# Nanobody substitutions against a Capnocytophaga heavy metal-associated domain protein

The target was a heavy metal-associated domain protein from Capnocytophaga.

Target sequence: MNINNNLMKTYTIKGMGCTGCAVTVEEKLSKVAGVTAVKVDFDQQKATIEAPKEVPLEVLQKALEGTDYTIKKD

Starting nanobody, numbered sequentially along the chain: QVQLQESGGGLVQAGGSLRLSCTVSGRSFSTGLIGWFRQAAGKGREFVAAMYWRGGSTYHTDSVKGRFTISKDSAKNTMYLQMNSLKPEDTAVYYCAHSPFYSLYSGEERYDNWGQGTQVTVSS

Here is the predicted structure of the unmutated complex.
Amino acid sequence: MNINNNLMKTYTIKGMGCTGCAVTVEEKLSKVAGVTAVKVDFDQQKATIEAPKEVPLEVLQKALEGTDYTIKKD
Amino acid sequence: QVQLQESGGGLVQAGGSLRLSCTVSGRSFSTGLIGWFRQAAGKGREFVAAMYWRGGSTYHTDSVKGRFTISKDSAKNTMYLQMNSLKPEDTAVYYCAHSPFYSLYSGEERYDNWGQGTQVTVSS
């Protein structure tokens, strides 16, 4: 059994108009290298990213390219 | 906010089959993971299988691989666990649960909404 020491950071996501949008954000952020878990909270318009090292915001924004969603530091 | 209710448990002979159902409701159950855990008498809860609600990957614990299949019916908001080739060691209370995290990690601490459980008893 491994103890998880990953960092968790929460970000604001703009542009999520429906719960289907939250699924899209979850899917795209989950494919970012180094990300081990993603939680998207539609009601609060936030995403929480778990990774062993902090993922730069510009990398997370690039994962959402081609969508109307933007990600910002919380 | 995510609510889950299991059904379909019962008594079955070893080698038999049973299908469990989990009806899901509430906001945001379509993100993260939904899965099955089980708890044998006197033991802790153990992971059985999970899936991403919108399709995609499924995971099964090693002891049930090839015998259990997790699936869903989106029109009925229902997840299923098809259990084949049942063994006495599969006897347990089976729970469905939802985690708000999409993660490869399957520990119960990630799951924050749980059903009431349904008993499965496999006689030898």
């Amino acid at each position: 059994m491994n103890i998880n020491n990953n960092l968790m950071k929460t970000y604001t996501i703009k542009g999520m108009g429906c719960t289907g949008c939250a699924v899209t954000v979850e899917e795209k952020l989950s494919k970012v290298a180094g990300v081990t878990a993603v939680k998207v909270d539609f009601d609060q318009q936030k995403a929480t990213i778990e990774a062993p090292k902090e993922v730069p915001l510009e990398v997370l924004q690039k994962a959402l390219e081609g969508t109307d969603y933007t990600i910002k530091k919380d | 906010q995510v609510q889950l209710q299991e059904s379909g448990g019962g008594l079955v002979q070893a080698g038999g089959s049973l299908r469990l159902s989990c009806t899901v409701s509430g906001r945001s159950f379509s993100t993260g993971l939904i899965g099955w855990f089980r708890q044998a008498a006197g033991k802790g809860r153990e992971f059985v299988a999970a899936m991403y609600w919108r399709g995609g990957s499924t995971y099964h614990t090693d002891s049930v691989k090839g015998r259990f299949t997790i699936s869903k019916d989106s029109a009925k908001n229902t997840m299923y666990l098809q259990m084949n080739s049942l063994k006495p060691e599969d006897t347990a209370v089976y729970y469905c649960a939802h985690s708000p995290f999409y993660s490869l990690y399957s520990g119960e601490e990630r799951y924050d909404n749980w059903g009431q459980g349904t008993q499965v008893t496999v006689s030898s």

All structures and binding effects described here were computed, not measured.

## The helical face and the neighbouring strand

Once Y52W and Y102L were introduced in trial 1, the predicted interaction weakened sharply. Binder Y52 had hydrogen-bonded to target E26, while Y102 had rested against target E26 and S30 and paired backbones with V38. The variant could not be placed reliably, so neither substitution could be singled out.

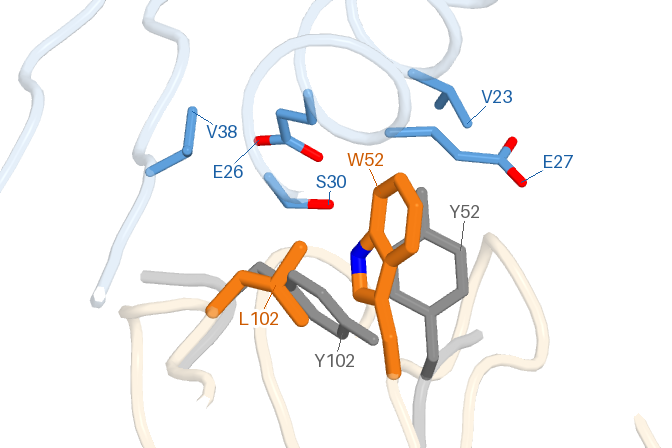
Y52W and Y102L near target E26, S30 and V38, with old side chains gray, new ones orange and target residues blue. In every panel, a dashed line is a polar contact in that particular model; only those that persist from model to model count as bonds in the text.

In trial 2, S30G with T31L in CDR1 was likely a large improvement. Binder position 30 still only grazed target V23, but L31 kept threonine's contacts with target A22, V23 and E26 and also reached V40. The longer, nonpolar side chain plausibly filled this patch better, though it was not tested alone. The variant became the incumbent, the design on which further substitutions were made.

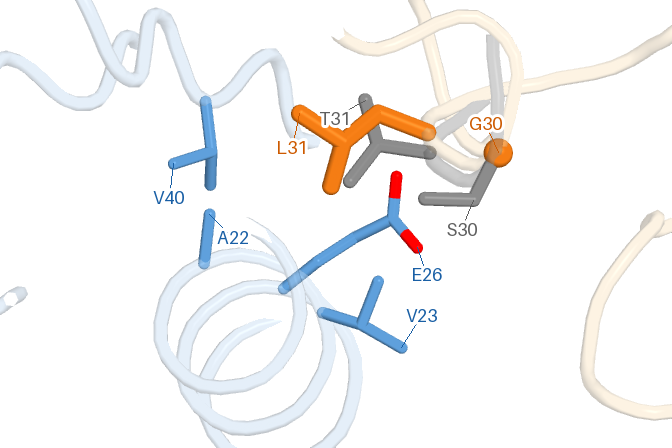
S30G and T31L beside target A22, V23, E26 and V40.

Following G55E and Y102R in trial 3, predicted affinity increased over the incumbent's. R102 kept tyrosine's contacts and added a salt bridge to target E26 and a hydrogen bond to target S30. These may have outweighed the repulsion from placing E55 near target E27, where glycine had made no stable contact. Both substitutions were carried forward.

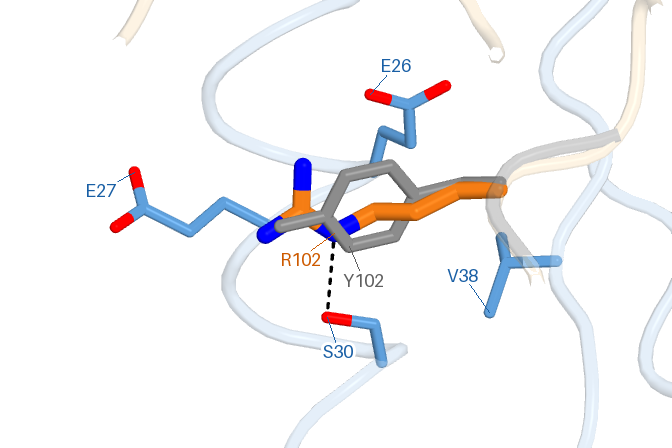
Y102R beside target E26, E27, S30 and V38.

## CDR3 and the charged contacts

With R102K and Y105L in trial 4, engagement was expected to be badly impaired. No dependable binding geometry emerged. Lysine keeps the charge but may not bond to target E26 and S30 together as arginine's broader tip did. Binder Y105 had only brushed target I3.

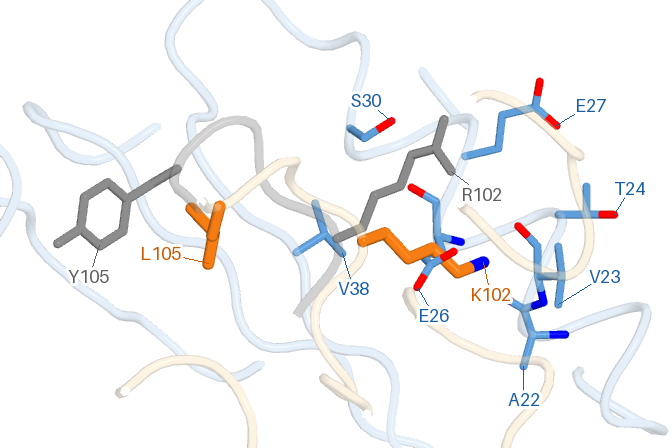
R102K and Y105L laid onto the earlier design's pose, near target E26, S30 and V38.

Modelled affinity after F101Y and Y105I in trial 5 stood far below the incumbent's. Binder F101 had lain against target M8 and K39, where an added hydroxyl might be awkward to bury. The variant's placement was too uncertain to confirm this.

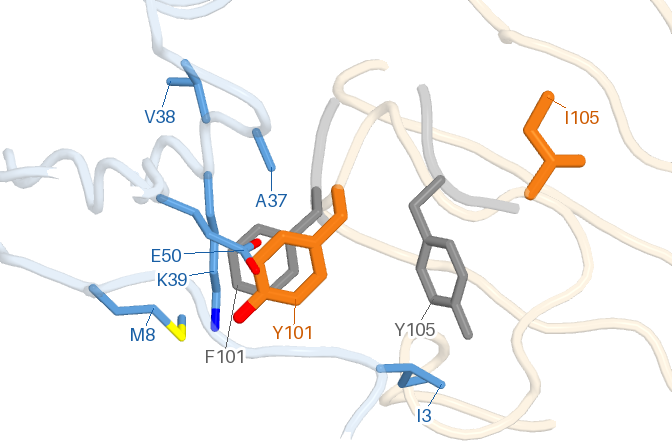
F101Y and Y105I near target I3, M8 and K39.

Trial 6 tested R54G with R110K, and the computed verdict was strongly detrimental. Glycine gave up most of R54's packing against target V23. K110 kept the salt bridge to target E50, and binder F101 even gained contact with target A37 and V38, making the missing CDR2 side chain the more visible suspect.

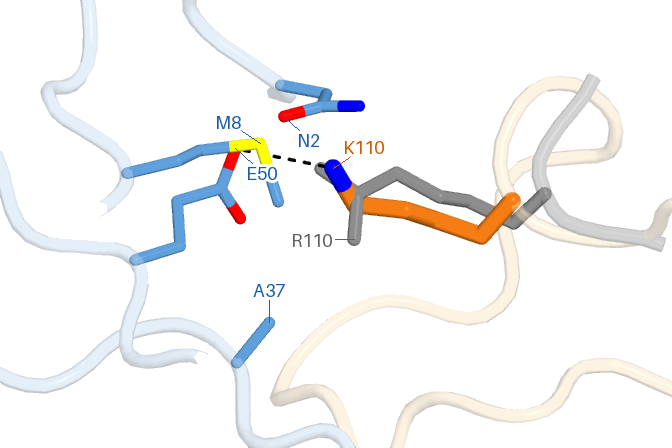
R110K near target M8, A37 and E50.

Once G32P and E55P were introduced in trial 7, the predicted interaction weakened greatly, and no reliable complex was found. The backbone of binder G32 had hydrogen-bonded to target E26, a bond that proline, lacking an amide hydrogen, could not donate. Any relief from removing E55's charge near target E27 apparently did not compensate.

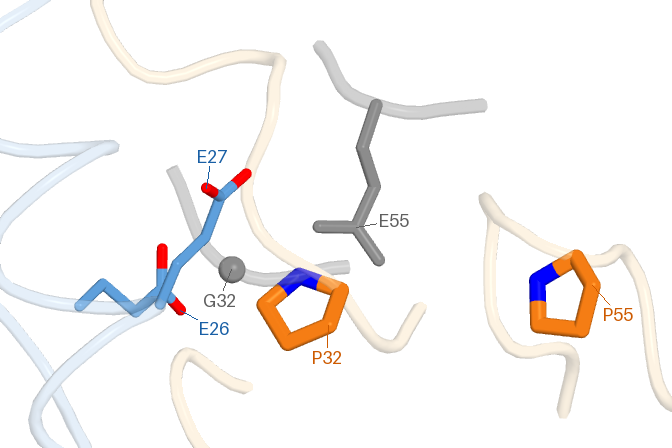
G32P and E55P near target E26 and E27.

In trial 8, R27F with R102V was likely a major setback. The variant's position on the target was unresolved, but two salt-bridging arginines were gone: R27 had paired with target D43 while leaning on F42, and R102 with target E26. Nonpolar side chains cannot complement those acids.

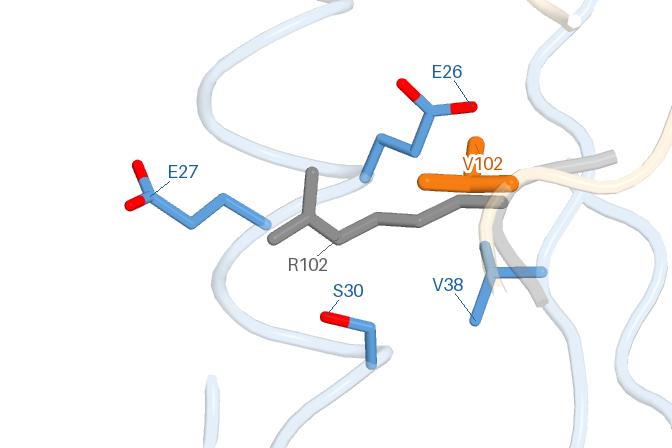
R102V beside target E26, S30 and V38.

Following Y105V and R110P in trial 9, predicted affinity fell steeply from the incumbent's. Binder Y105 had offered only a glancing contact with target I3, whereas R110 had supplied the charge facing target E50. Proline may also have distorted CDR3, though there was no trustworthy structure to inspect.

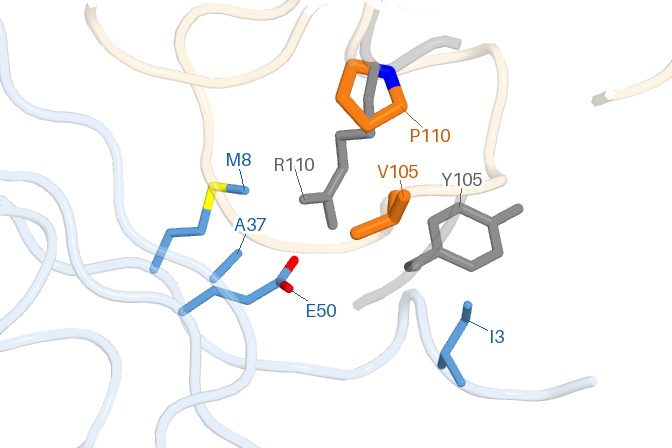
Y105V and R110P laid onto the earlier design's pose, near target I3 and E50.

When the binder took on P100D alone in trial 10, engagement was predicted to be severely impaired. P100 had rested against target K39. Aspartate might seem a natural partner for that lysine, yet no convincing complex formed, suggesting that proline's packing or its hold on the loop mattered more.

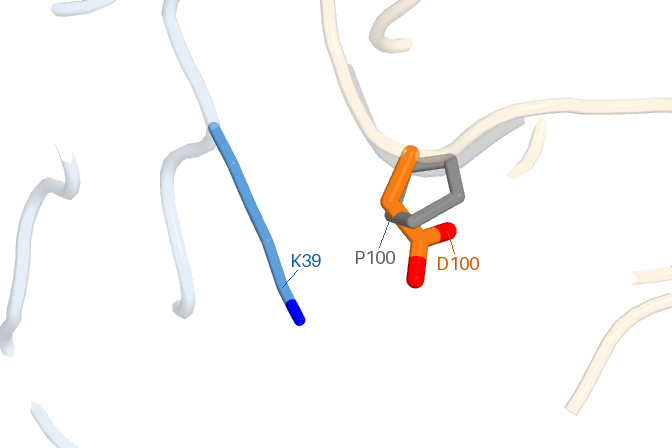
P100D beside target K39.

Computed affinity after L31T and R110K in trial 11 stood far below the incumbent's, with the binding geometry uncertain. Reverting to threonine probably forfeited leucine's reach to target V40. Lysine had earlier preserved the bridge to target E50, but both variants carrying it fared poorly, so it could also have contributed.

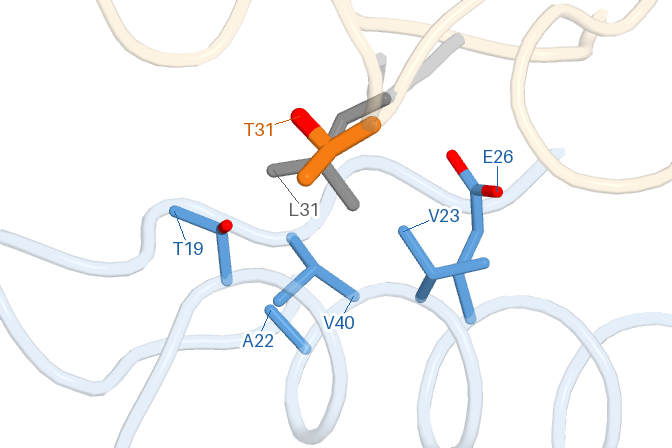
L31T laid onto the earlier design's pose, near target A22, V23, E26 and V40.

## The strand surface and adjoining contacts

Trial 12 tested R54N with S103V, and the predicted effect was heavily detrimental. N54 scarcely reached target V23, against which arginine had packed. V103 still met target A37 but lost the hydrogen bond from serine to the backbone of target T36. Either loss could have mattered.

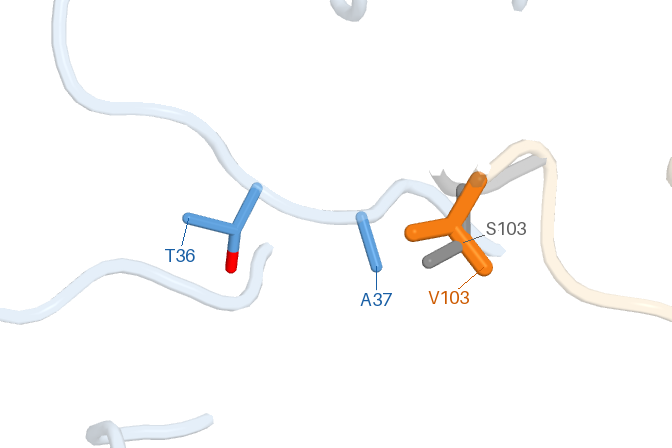
S103V beside target T36 and A37.

Once S103V and Y105H were introduced in trial 13, the modelled interaction weakened markedly. Binder position 105 traded a faint contact with target I3 for packing against M1, while V103 again lacked the bond to target T36. The repeated loss pointed to serine's hydroxyl without isolating it.

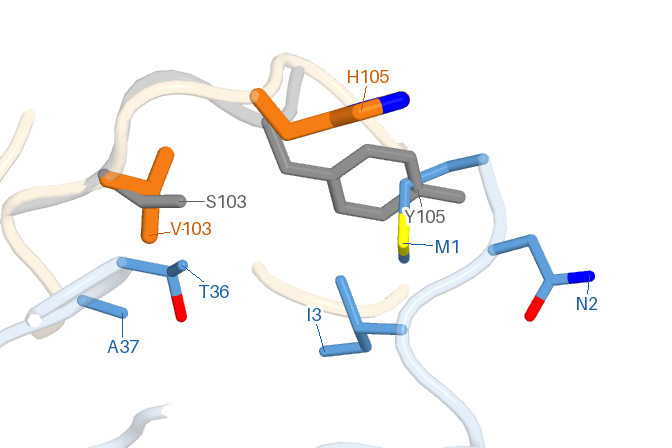
S103V and Y105H near target M1, I3, T36 and A37.

In trial 14, R102F with G107V was likely a large setback. Phenylalanine could not reproduce arginine's polar bonds to target E26 and S30. Binder G107 had made no lasting contact, though valine might have strained the loop. No reliable arrangement was available to separate these explanations.

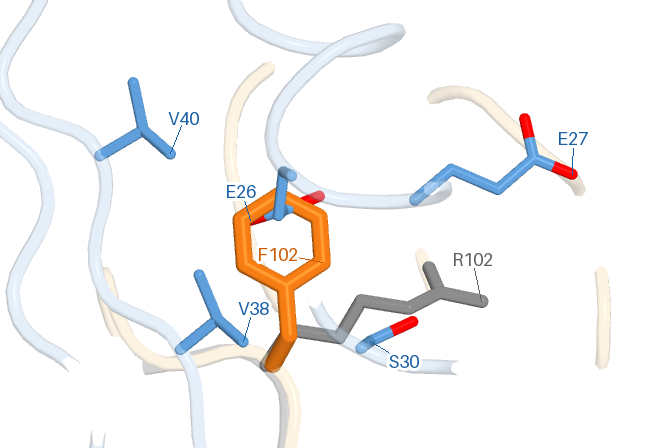
R102F laid onto the earlier design's pose, near target E26, S30 and V38.

Following F101W and Y105F in trial 15, predicted affinity rose above the incumbent's. W101 retained target M8 and K39 and spread onto A37, V38 and T48, while F105 lost tyrosine's light contact with target I3. The larger ring's coverage of the strands was the likelier cause, and both substitutions were kept.

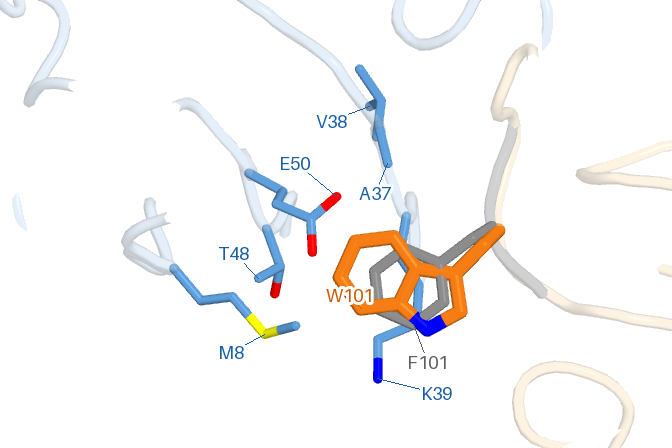
F101W beside target M8, A37, V38, K39 and T48.

## CDR1 and CDR2 along the helix

When the binder took on G30M in trial 16, engagement was predicted to be enhanced. Methionine, like glycine, only skimmed target V23, so its own contacts did not explain the gain. Elsewhere, the close approach of binder E55 to target E27 disappeared, hinting at an indirect adjustment. This variant became the incumbent.

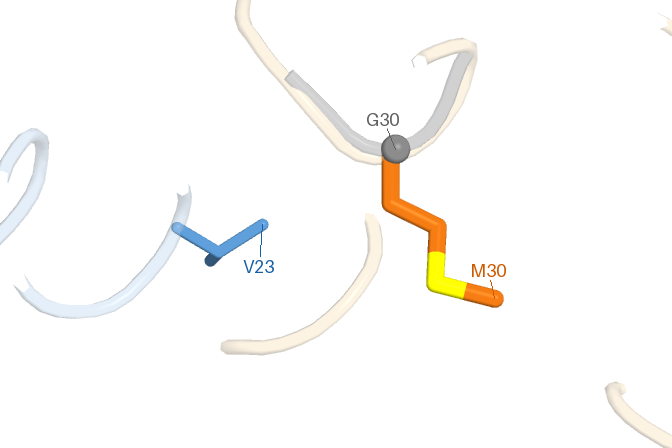
G30M near target V23.

Predicted affinity after S28D and L104Y in trial 17 stood about level with that of the incumbent, which was retained. Binder S28 had grazed target T19 and F42, and D28 sat near the similarly charged target D43. Y104 lost leucine's marginal contact with target T36. Both positions seemed peripheral.

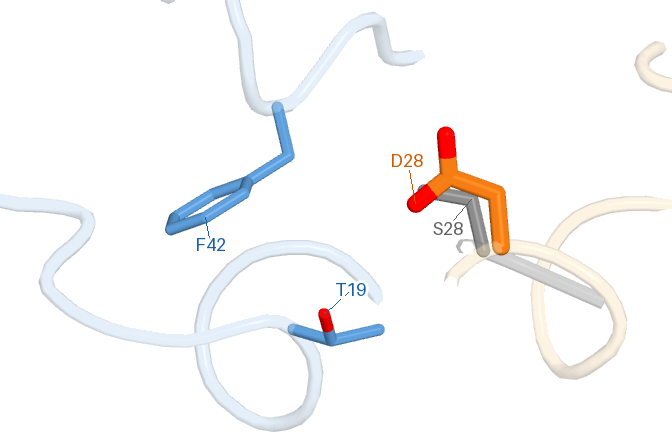
S28D near target T19 and F42.

Trial 18 tested G32H with R54V, and the computed verdict was strongly detrimental. In the incumbent, R54 now hydrogen-bonded to target T24 and the G20 backbone, salt-bridged to E27 and lay against V23. Valine could supply none of those polar bonds, and histidine may have crowded the backbone contact between binder position 32 and target E26. The variant could not be positioned with confidence.

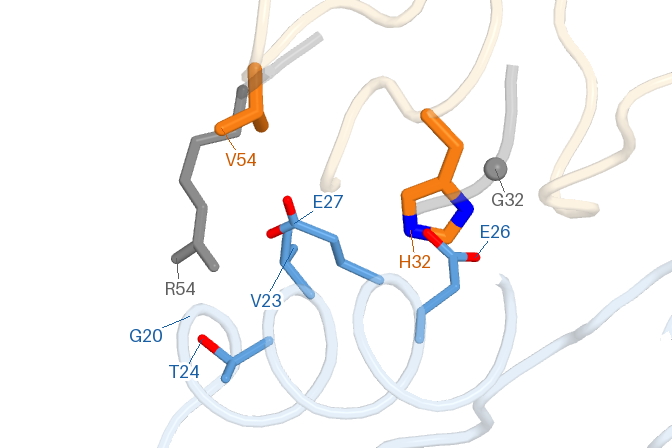
G32H and R54V near target G20, V23, T24, E26 and E27.

## The whole interface

The best design came from trial 16 and was predicted to bind far better than the start. It carried S30M (by way of glycine), T31L, G55E, F101W, Y102R and Y105F.

Final sequence: QVQLQESGGGLVQAGGSLRLSCTVSGRSFMLGLIGWFRQAAGKGREFVAAMYWREGSTYHTDSVKGRFTISKDSAKNTMYLQMNSLKPEDTAVYYCAHSPWRSLFSGEERYDNWGQGTQVTVSS

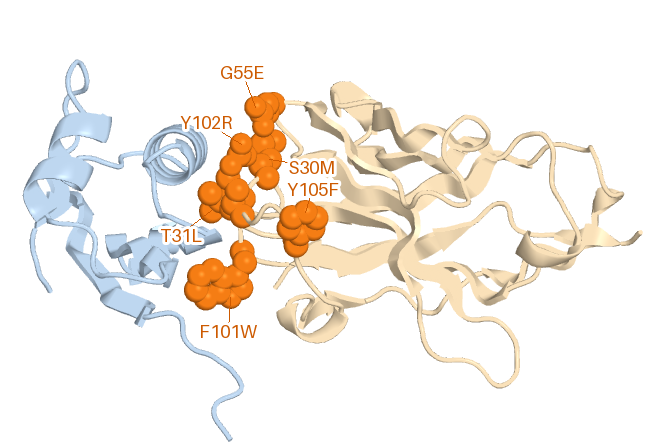
The final complex, with the target pale blue, the binder pale orange and side chains that differ from the start as orange spheres.

The predictions favored arginines facing the target's acids: binder R102 against E26, R54 against E27, R27 against D43 and R110 against E50. They also favored generous hydrophobic packing, with binder L31 on the patch around target A22, V23 and V40, and W101 across the strands. Binder G32 and S103 supplied hydrogen bonds, as did the backbone pairing of position 102 with target V38. Single substitutions supported proline over aspartate at binder position 100, and methionine over glycine at 30.

The predictions disfavored shortening R54, placing lysine or a nonpolar residue at 102 or 110, enlarging G32, and removing the hydroxyl of S103. Because those binder changes all came in pairs, each warning remains an inference, and E55 and F105 may simply have been carried along by helpful partners.